The target is the single-stranded DNA-binding protein from the Chryseobacterium group.

Target sequence: MSLRNKVTLIGHTGKEVEIFNYENGNKQATVSIATNDYYTKANGEKVEETQWHNLVAYGKTAEVMEKYMPKGKEIAIEGKLTYRSYDDKDGVKRMITEIRVEELVLLGSK

Starting minibinder sequence: GEEEEEEEEEEELILFLLLQAVRMMPKLYRRLKEEGYSEKERKEIISKGFKERAKLMGGDSEVVKLLEEAFNEDISEEEFEKRGEKILLEKLNQ

Here is the predicted structure of the unmutated complex.
């Protein structure tokens, strides 16, 4: 595995997994995952930060996500950071950051 | 029949999940240690993963118990992966 582009996240899914089935029989799954970070500021204030990440997966990993990952499922993933662009309905180019899941571990909850 | 094909597809998916666990759980454990998680916290997170696998296999799984026992031995990540793959292959041959 390349050290140059590697992401590890542990968190909970935020919604039901969305599935797209290609004509060639391949399957794509997408879902958001929330990660929580906790730290204490120098003044003693405790802070919780929640970040949302877009996950995309294909093949057997997508099948696992479809079948075993309801909303709120705790998971750990390893994957790589990817970017894609699209034109919105107004013709404005938008960029979306996605983490292409390469390995997935279901950790419990639901 | 279709029922046999669905069972074979389910078994293949469960095998995939077990192989993912064999490959990822040692790396997850190491990464949690690097992030400062206590040994208790790390073992609890890993135990959740094994319990989830056992639940998917019907609640009572000797394969998952053997994998968790191997994980808790004092062996390298590479040795665990070899042991885990061997455990999975032996169960497939039964």
């Amino acid at each position: 595995m390349s050290l140059r582009n590697k992401v590890t996240l542990i968190g909970h899914t935020g919604k039901e997994v969305e599935i797209f089935n290609y004509e060639n029989g391949n399957k794509q799954a997408t879902v958001s995952i929330a990660t929580n970070d906790y730290y204490t500021k120098a003044n003693g204030e405790k802070v919780e930060e929640t970040q949302w990440h877009n996950l995309v997966a294909y093949g057997k990993t997508a099948e696992v996500m479809e079948k075993y990952m309801p909303k709120g499922k705790e998971i750990a993933i390893e994957g790589k950071l990817t970017y894609r662009s699209y034109d919105d309905k107004d013709g404005v180019k938008r960029m979306i950051t996605e983490i292409r899941v390469e390995e997935l571990v279901l950790l419990g909850s639901k | 029949g279709e029922e046999e094909e669905e069972e074979e597809e389910e078994e293949e998916l469960i095998l995939f999940l077990l192989l993912q666990a064999v490959r990822m759980m040692p790396k997850l454990y190491r990464r949690l240690k690097e992030e400062g998680y206590s040994e208790k916290e790390r073992k609890e997170i890993i135990s959740k993963g094994f319990k989830e696998r056992a639940k998917l296999m019907g609640g009572d799984s000797e394969v998952v118990k053997l994998l968790e026992e191997a994980f808790n031995e004092d062996i390298s990540e590479e040795e665990f992966e070899k042991r885990g793959e061997k455990i999975l292959l032996e169960k497939l041959n039964q």

All structures and outcomes described here are computed predictions, unverified by measurement.

The first candidate carries the binder mutation M24R, under which interaction with the target is predicted to be essentially unaffected. Met24, in the binder's first helix, lies across the target strand residues Ala76, Ile77, Glu78, Glu103, Leu104 and Val105. Arginine retains only the contact with Glu103. The contacts do not explain why this loss costs so little, and the starting design remains the running best.

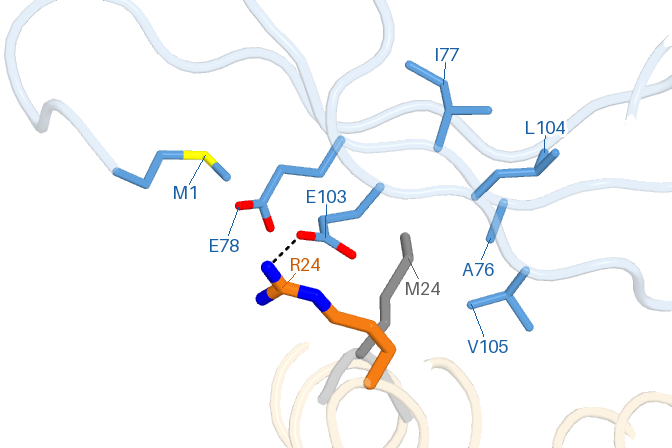
M24R beside target Ala76 to Glu78 and Glu103 to Val105, with the old side chain gray, the new one orange and target residues blue. In every panel, a dashed line is a polar contact in that particular model; the discussion ignores those that don't recur across predictions.

Incorporating M24F is expected to boost affinity. Phenylalanine meets the same target residues as methionine, so the gain probably reflects a closer fit: a flat, rigid ring can cover a strand surface while giving up less freedom than a flexible chain. The mutation is carried forward.

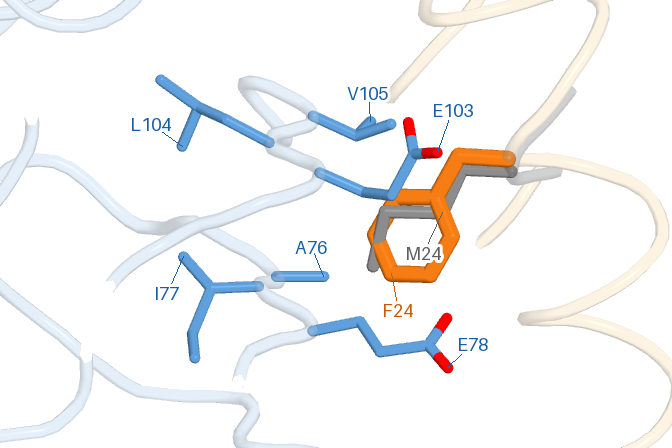
M24F against target Ala76, Ile77, Glu78, Glu103, Leu104 and Val105.

After E10R and L13F, predicted affinity is lower. Both positions face a target helix. Binder Glu10 forms a salt bridge with target Lys67, whereas arginine finds no lasting partner; binder Phe13 keeps the leucine's contacts with target Glu63, Val64, Lys67 and Tyr68. The broken charge pair is a plausible cause, though the mutations are not tested apart. Neither is kept.

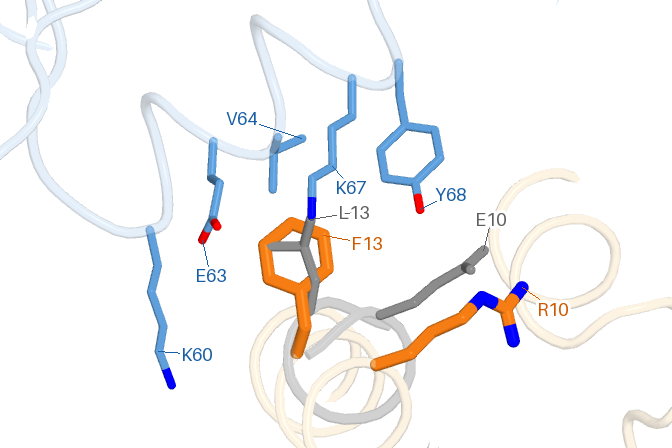
L13F and E10R near target Glu63, Val64, Lys67 and Tyr68.

In terms of modelled binding, I45F is a step backward from the running best. Ile45, in the binder's second helix, rests on target Leu107, and phenylalanine reaches target Ile10 as well. However, binder Phe16 loses target Thr61 and binder Phe24 loses target Leu104, suggesting that the added bulk unsettles the first helix. Isoleucine stays.

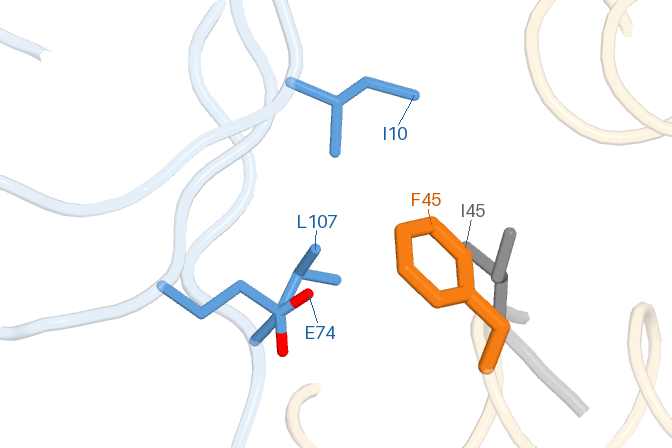
I45F with target Ile10, Glu74 and Leu107.

Benchmarked against the running best, the R53H candidate ranks far higher for predicted binding. In the second helix, binder Arg53 touches target Val105 and hydrogen-bonds to the backbone of Leu106. Histidine settles against both residues, while binder Glu52 gains packing against target Lys73. A compact ring may suit this nonpolar stretch of strand better than a long, charged chain. His53 joins the running best.

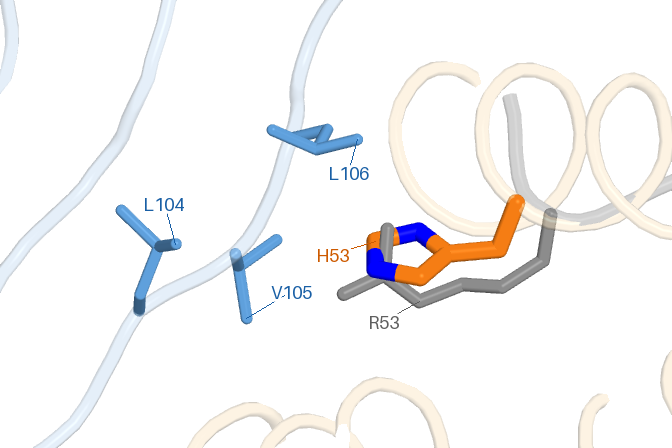
R53H alongside target Leu104, Val105 and Leu106.

Carrying E52R, the modelled complex appears less stable than the running best. Binder Glu52 pairs with target Lys73 and lies along Leu106, Leu107 and Gly108. Arginine puts a positive charge beside that lysine and gives up the Leu107 and Gly108 contacts. Attraction has probably become repulsion, and glutamate is retained.

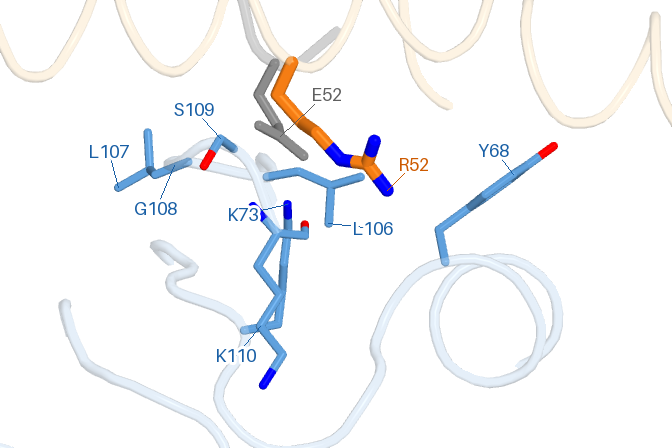
E52R near target Lys73, Leu106, Leu107 and Gly108.

With Q20S and G49S together, interaction with the target is predicted to be favoured. Binder Gln20 hydrogen-bonds to target Thr61 and the Glu102 backbone; the shorter serine bonds instead to Glu103 and the Leu104 backbone. Binder Ser49 adds a hydrogen bond to the target's Leu106 backbone and rests on Leu107, which glycine only brushes. Binder Arg23 also gains a salt bridge with target Glu103. This candidate alone cannot apportion the credit, and both serines are carried forward.

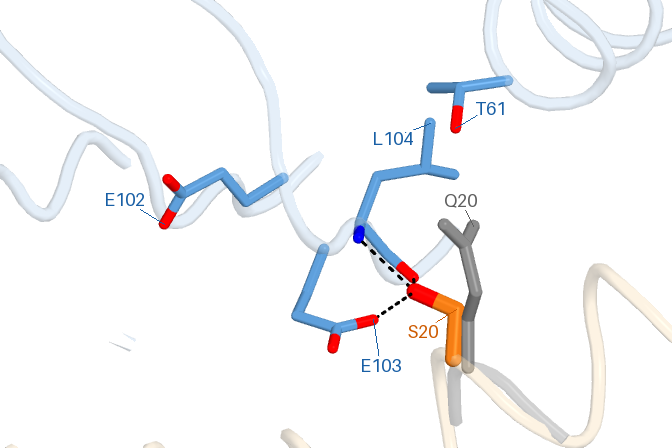
Q20S among target Thr61, Glu102, Glu103 and Leu104.

Incorporating F24M and H53K is expected to reduce affinity sharply. Binder Met24 touches the same residues as the ring it replaces. Binder Lys53 keeps a hydrogen bond to the target's Leu106 backbone, which histidine also makes in the running best, but loses the packing against Val105 and Leu106. The result agrees with the earlier gains from each ring, and both rings stay.

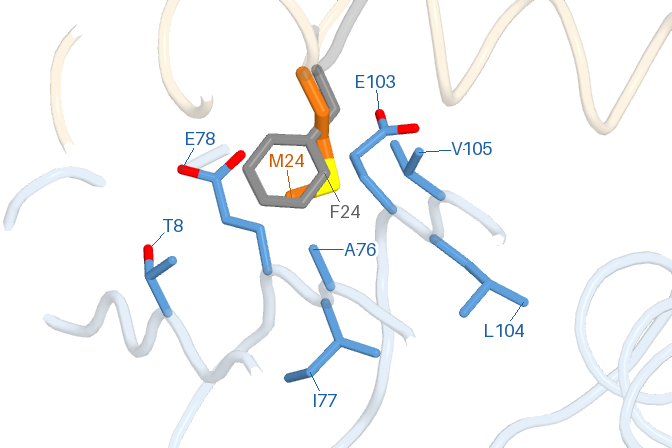
F24M over target Ala76 to Glu78 and Glu103 to Val105.

After E3S, E9Y, E11R and F16H, all in the first helix, computed affinity is higher. Binder positions 3 and 11 have no settled target contact before or after. Binder Tyr9 lies against target Glu63 and hydrogen-bonds to it, where glutamate had no partner. Binder His16 stays against target Lys60 but trades packing on Thr61 and Val64 for hydrogen bonds to Thr61's side chain and backbone. These polar contacts may explain the gain, although no mutation is isolated. All four are adopted.

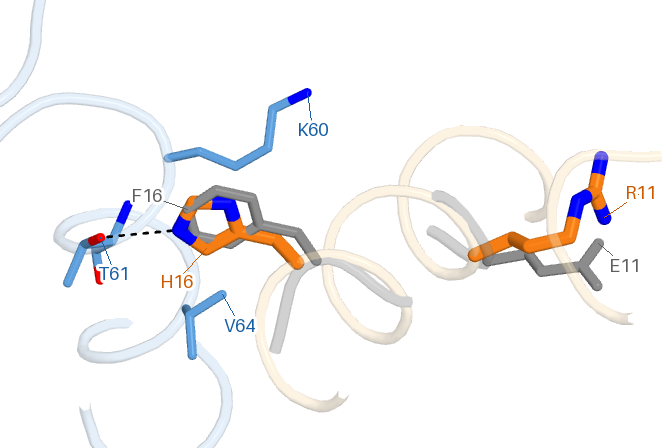
F16H and E11R with target Lys60, Thr61 and Val64.

In terms of predicted binding, K27R with L56A is neither a gain nor a loss. Binder Arg27 preserves the lysine's salt bridge with target Glu78 but approaches the like-charged Lys6. Binder Ala56 keeps the leucine's contact with target Tyr68 and loses Leu106. New packing by binder Leu17 and Glu52 on those target residues may compensate. The running best is unchanged.

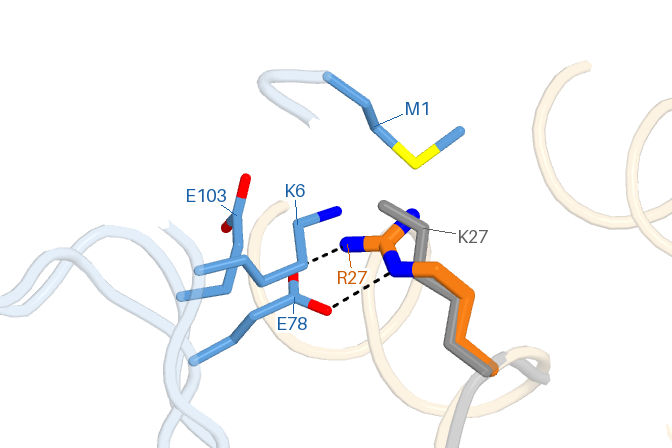
K27R near target Lys6, Glu78 and Glu103.

Set against the running best, the E12S candidate ranks about equally for computed binding. Binder Glu12 forms a salt bridge with target Lys60, which serine scarcely reaches. This pair seems to contribute little, perhaps because water competes well for both charges. The mutation is not adopted.

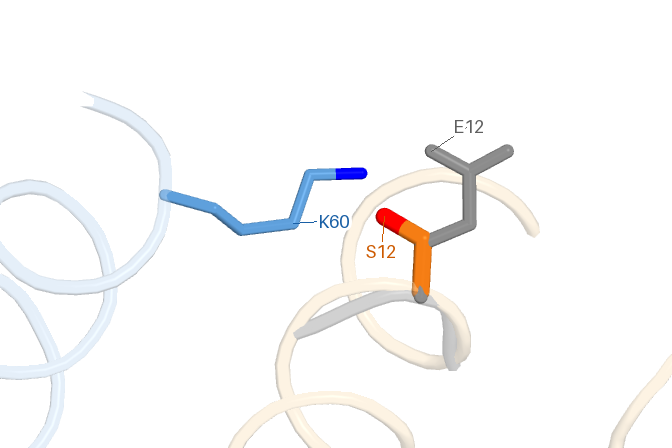
E12S beside target Lys60.

Carrying H16N, K48S, E52V and H53F, the modelled complex appears far less stable than the running best. Binder Asn16 loses the histidine's hold on target Lys60 and Thr61, and binder Val52 cannot pair with target Lys73. Binder Phe53, lacking histidine's ring nitrogens, loses the backbone hydrogen bond and merely grazes target Leu106. Binder Ser48 adds a hydrogen bond to the target's Gly108 backbone, apparently too little to offset the combined losses. The set is discarded.

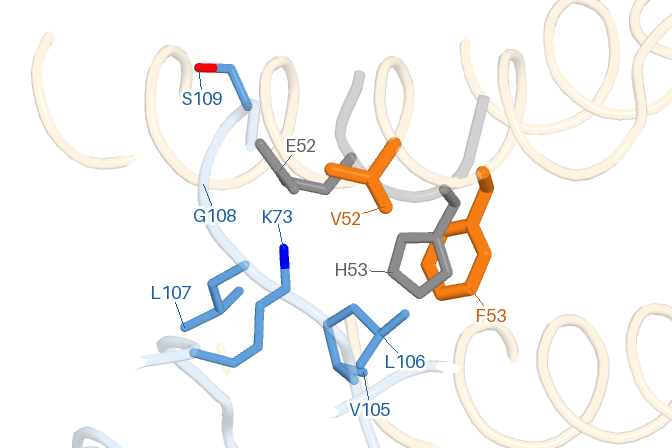
E52V and H53F with target Lys73 and Val105 to Ser109.

Under M25L, interaction with the target is predicted to be about the same. Either side chain at this first-helix position rests against target Val105, so the two similarly sized nonpolar residues seem interchangeable here, even though binder Leu28 loses target Ala76. Methionine remains.

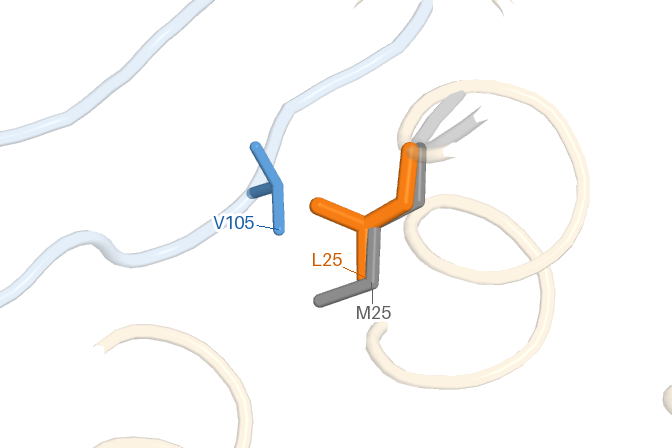
M25L next to target Val105.

Incorporating Y9K, E10H, S20K and K27N is expected to reduce affinity. Binder Lys9 replaces the tyrosine's contacts with a salt bridge to target Glu63. Binder His10 and Asn27 give up salt bridges to target Lys67 and Glu78 for hydrogen bonds to Tyr68 and Glu78, respectively. Binder Lys20 leaves the serine's partners for target Thr61 and the Glu102 backbone. Each new residue finds a partner, but together they apparently fit less well, and none is kept.

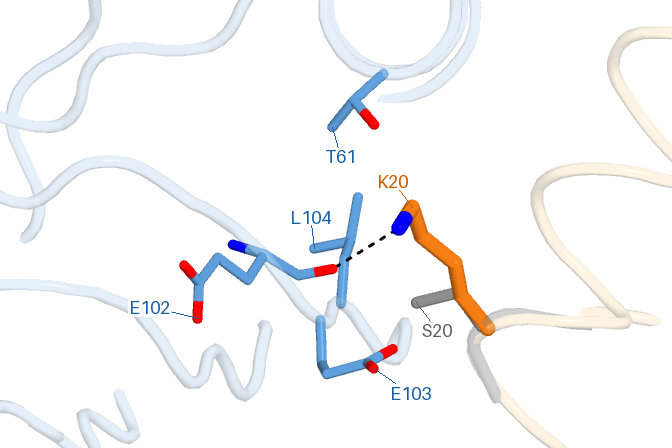
S20K amid target Thr61, Glu102, Glu103 and Leu104.

After S49G, predicted affinity is essentially the same. Restoring glycine removes the binder serine's hydrogen bond to the target's Leu106 backbone and most of its contact with Leu107. That this costs so little suggests that Q20S supplied most of the earlier paired gain, although the design has since changed elsewhere. Ser49 stays in the running best.

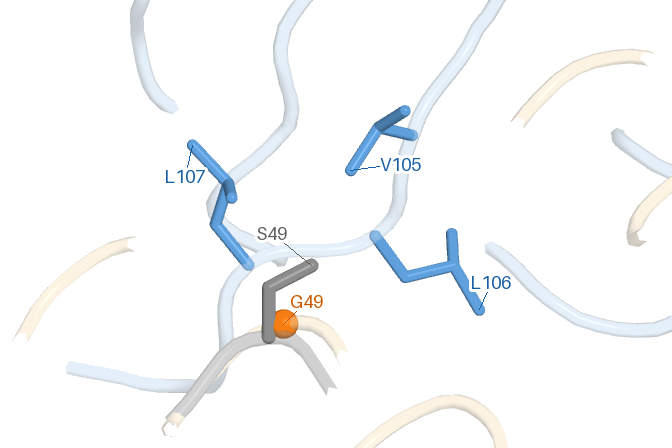
S49G beside target Val105, Leu106 and Leu107.

In terms of modelled binding, the combination of Y9R, E10D, S20H and K27Y is a large step backward. Binder Arg9 and Asp10 form salt bridges with target Glu63 and Lys67, but binder Tyr27 forfeits the bridge to target Glu78. Binder His20 makes wider contact than serine, yet lacks its bond to the target's Leu104 backbone. As in the candidate with Lys20, binder His16 loses its bond to the target's Thr61 backbone, hinting at crowding. The candidate is set aside.

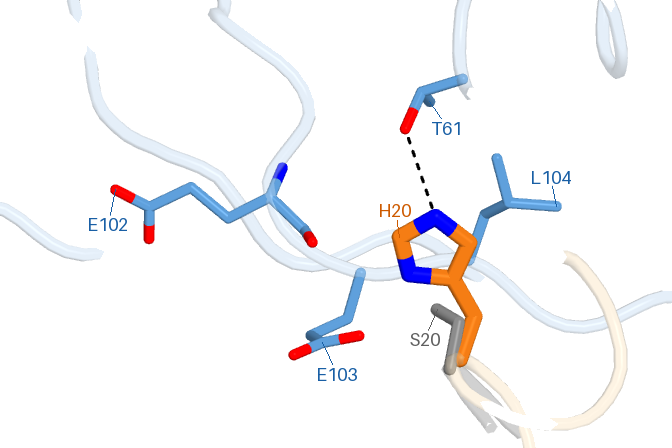
S20H with target Thr61, Glu102, Glu103 and Leu104.

Benchmarked against the running best, the candidate with L28S and L56F ranks far lower for predicted binding. Binder Leu28 covers target Ile10 and Ala76, a nonpolar patch that the small, polar serine largely vacates. Binder Phe56 still meets target Tyr68 and Leu106, but several other contacts shift. Lost coverage, excess bulk or both may be responsible, and both leucines are retained.

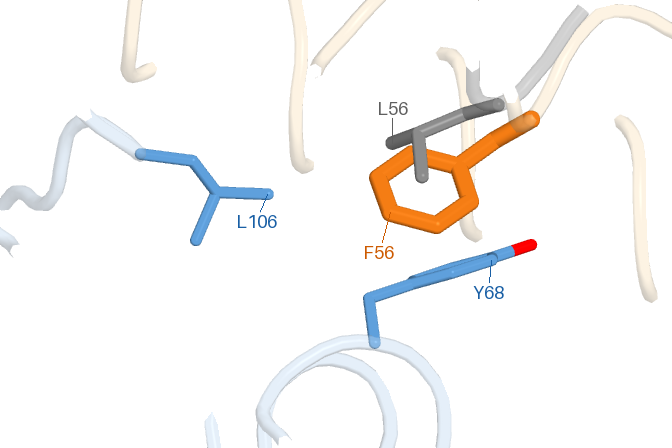
L56F against target Tyr68 and Leu106.

Carrying A21L, R31F, I45L and K48R, the computed complex appears about as stable as the running best. Binder position 21 stays only marginally in touch with the target, and position 31 loses its faint contact. Binder Leu45 sits more firmly on target Leu107, while binder Arg48 loosens the lysine's contact with target Gly108. These changes may be peripheral or may cancel, and none is adopted.

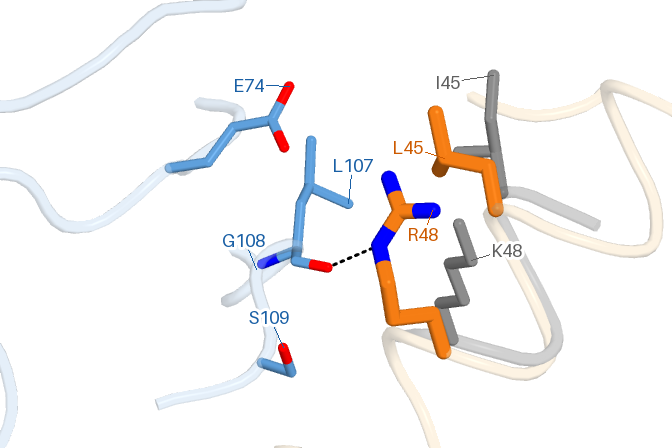
K48R and I45L near target Glu74, Leu107, Gly108 and Ser109.

The overall best design carries E3S, E9Y, E11R, F16H, Q20S, M24F, G49S and R53H. It ranks far above the starting design for predicted binding, and its interface is modelled with confidence.

Final sequence: GESEEEEEYERELILHLLLSAVRFMPKLYRRLKEEGYSEKERKEIISKSFKEHAKLMGGDSEVVKLLEEAFNEDISEEEFEKRGEKILLEKLNQ

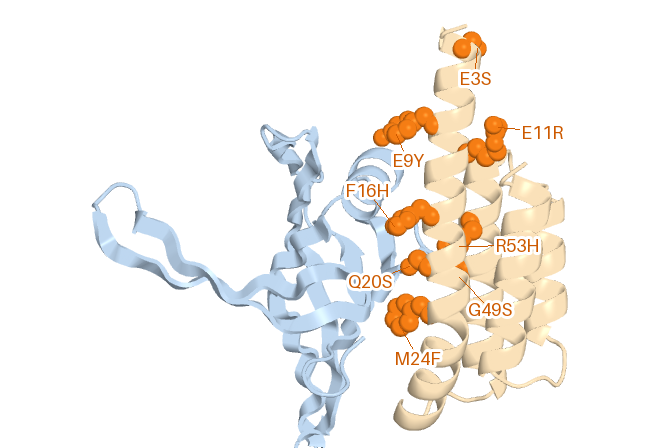
The whole final complex, with the target pale blue, the binder pale orange and side chains that differ from the start as orange spheres.

The predictions favour a binder that covers the target strands at Ala76 to Glu78 and Glu103 to Leu106 with well-fitted rings. The clearest evidence is for phenylalanine at binder position 24 and histidine at 53, where packing can combine with a backbone hydrogen bond. Binder leucines 13, 17, 28 and 56 extend the nonpolar contact to target Val64, Tyr68 and Ile10. Grouped mutations also point, less directly, to a small hydrogen-bonding residue at binder position 20, histidine at 16 facing target Thr61, and tyrosine at 9 facing target Glu63.

Around this core, the predictions favour complementary charges, most clearly binder Glu52 opposite target Lys73, and probably an acid at position 10 for target Lys67 and a base at 27 for target Glu78. Binder positions 12, 25 and 49 tolerate the substitutions tried. The changes to avoid are a positive charge at 52 and aromatic bulk at 45 and, on the evidence of grouped mutations, arginine at 10, large side chains at 20, a small polar residue at 28, and lysine or phenylalanine in place of the binder's His53.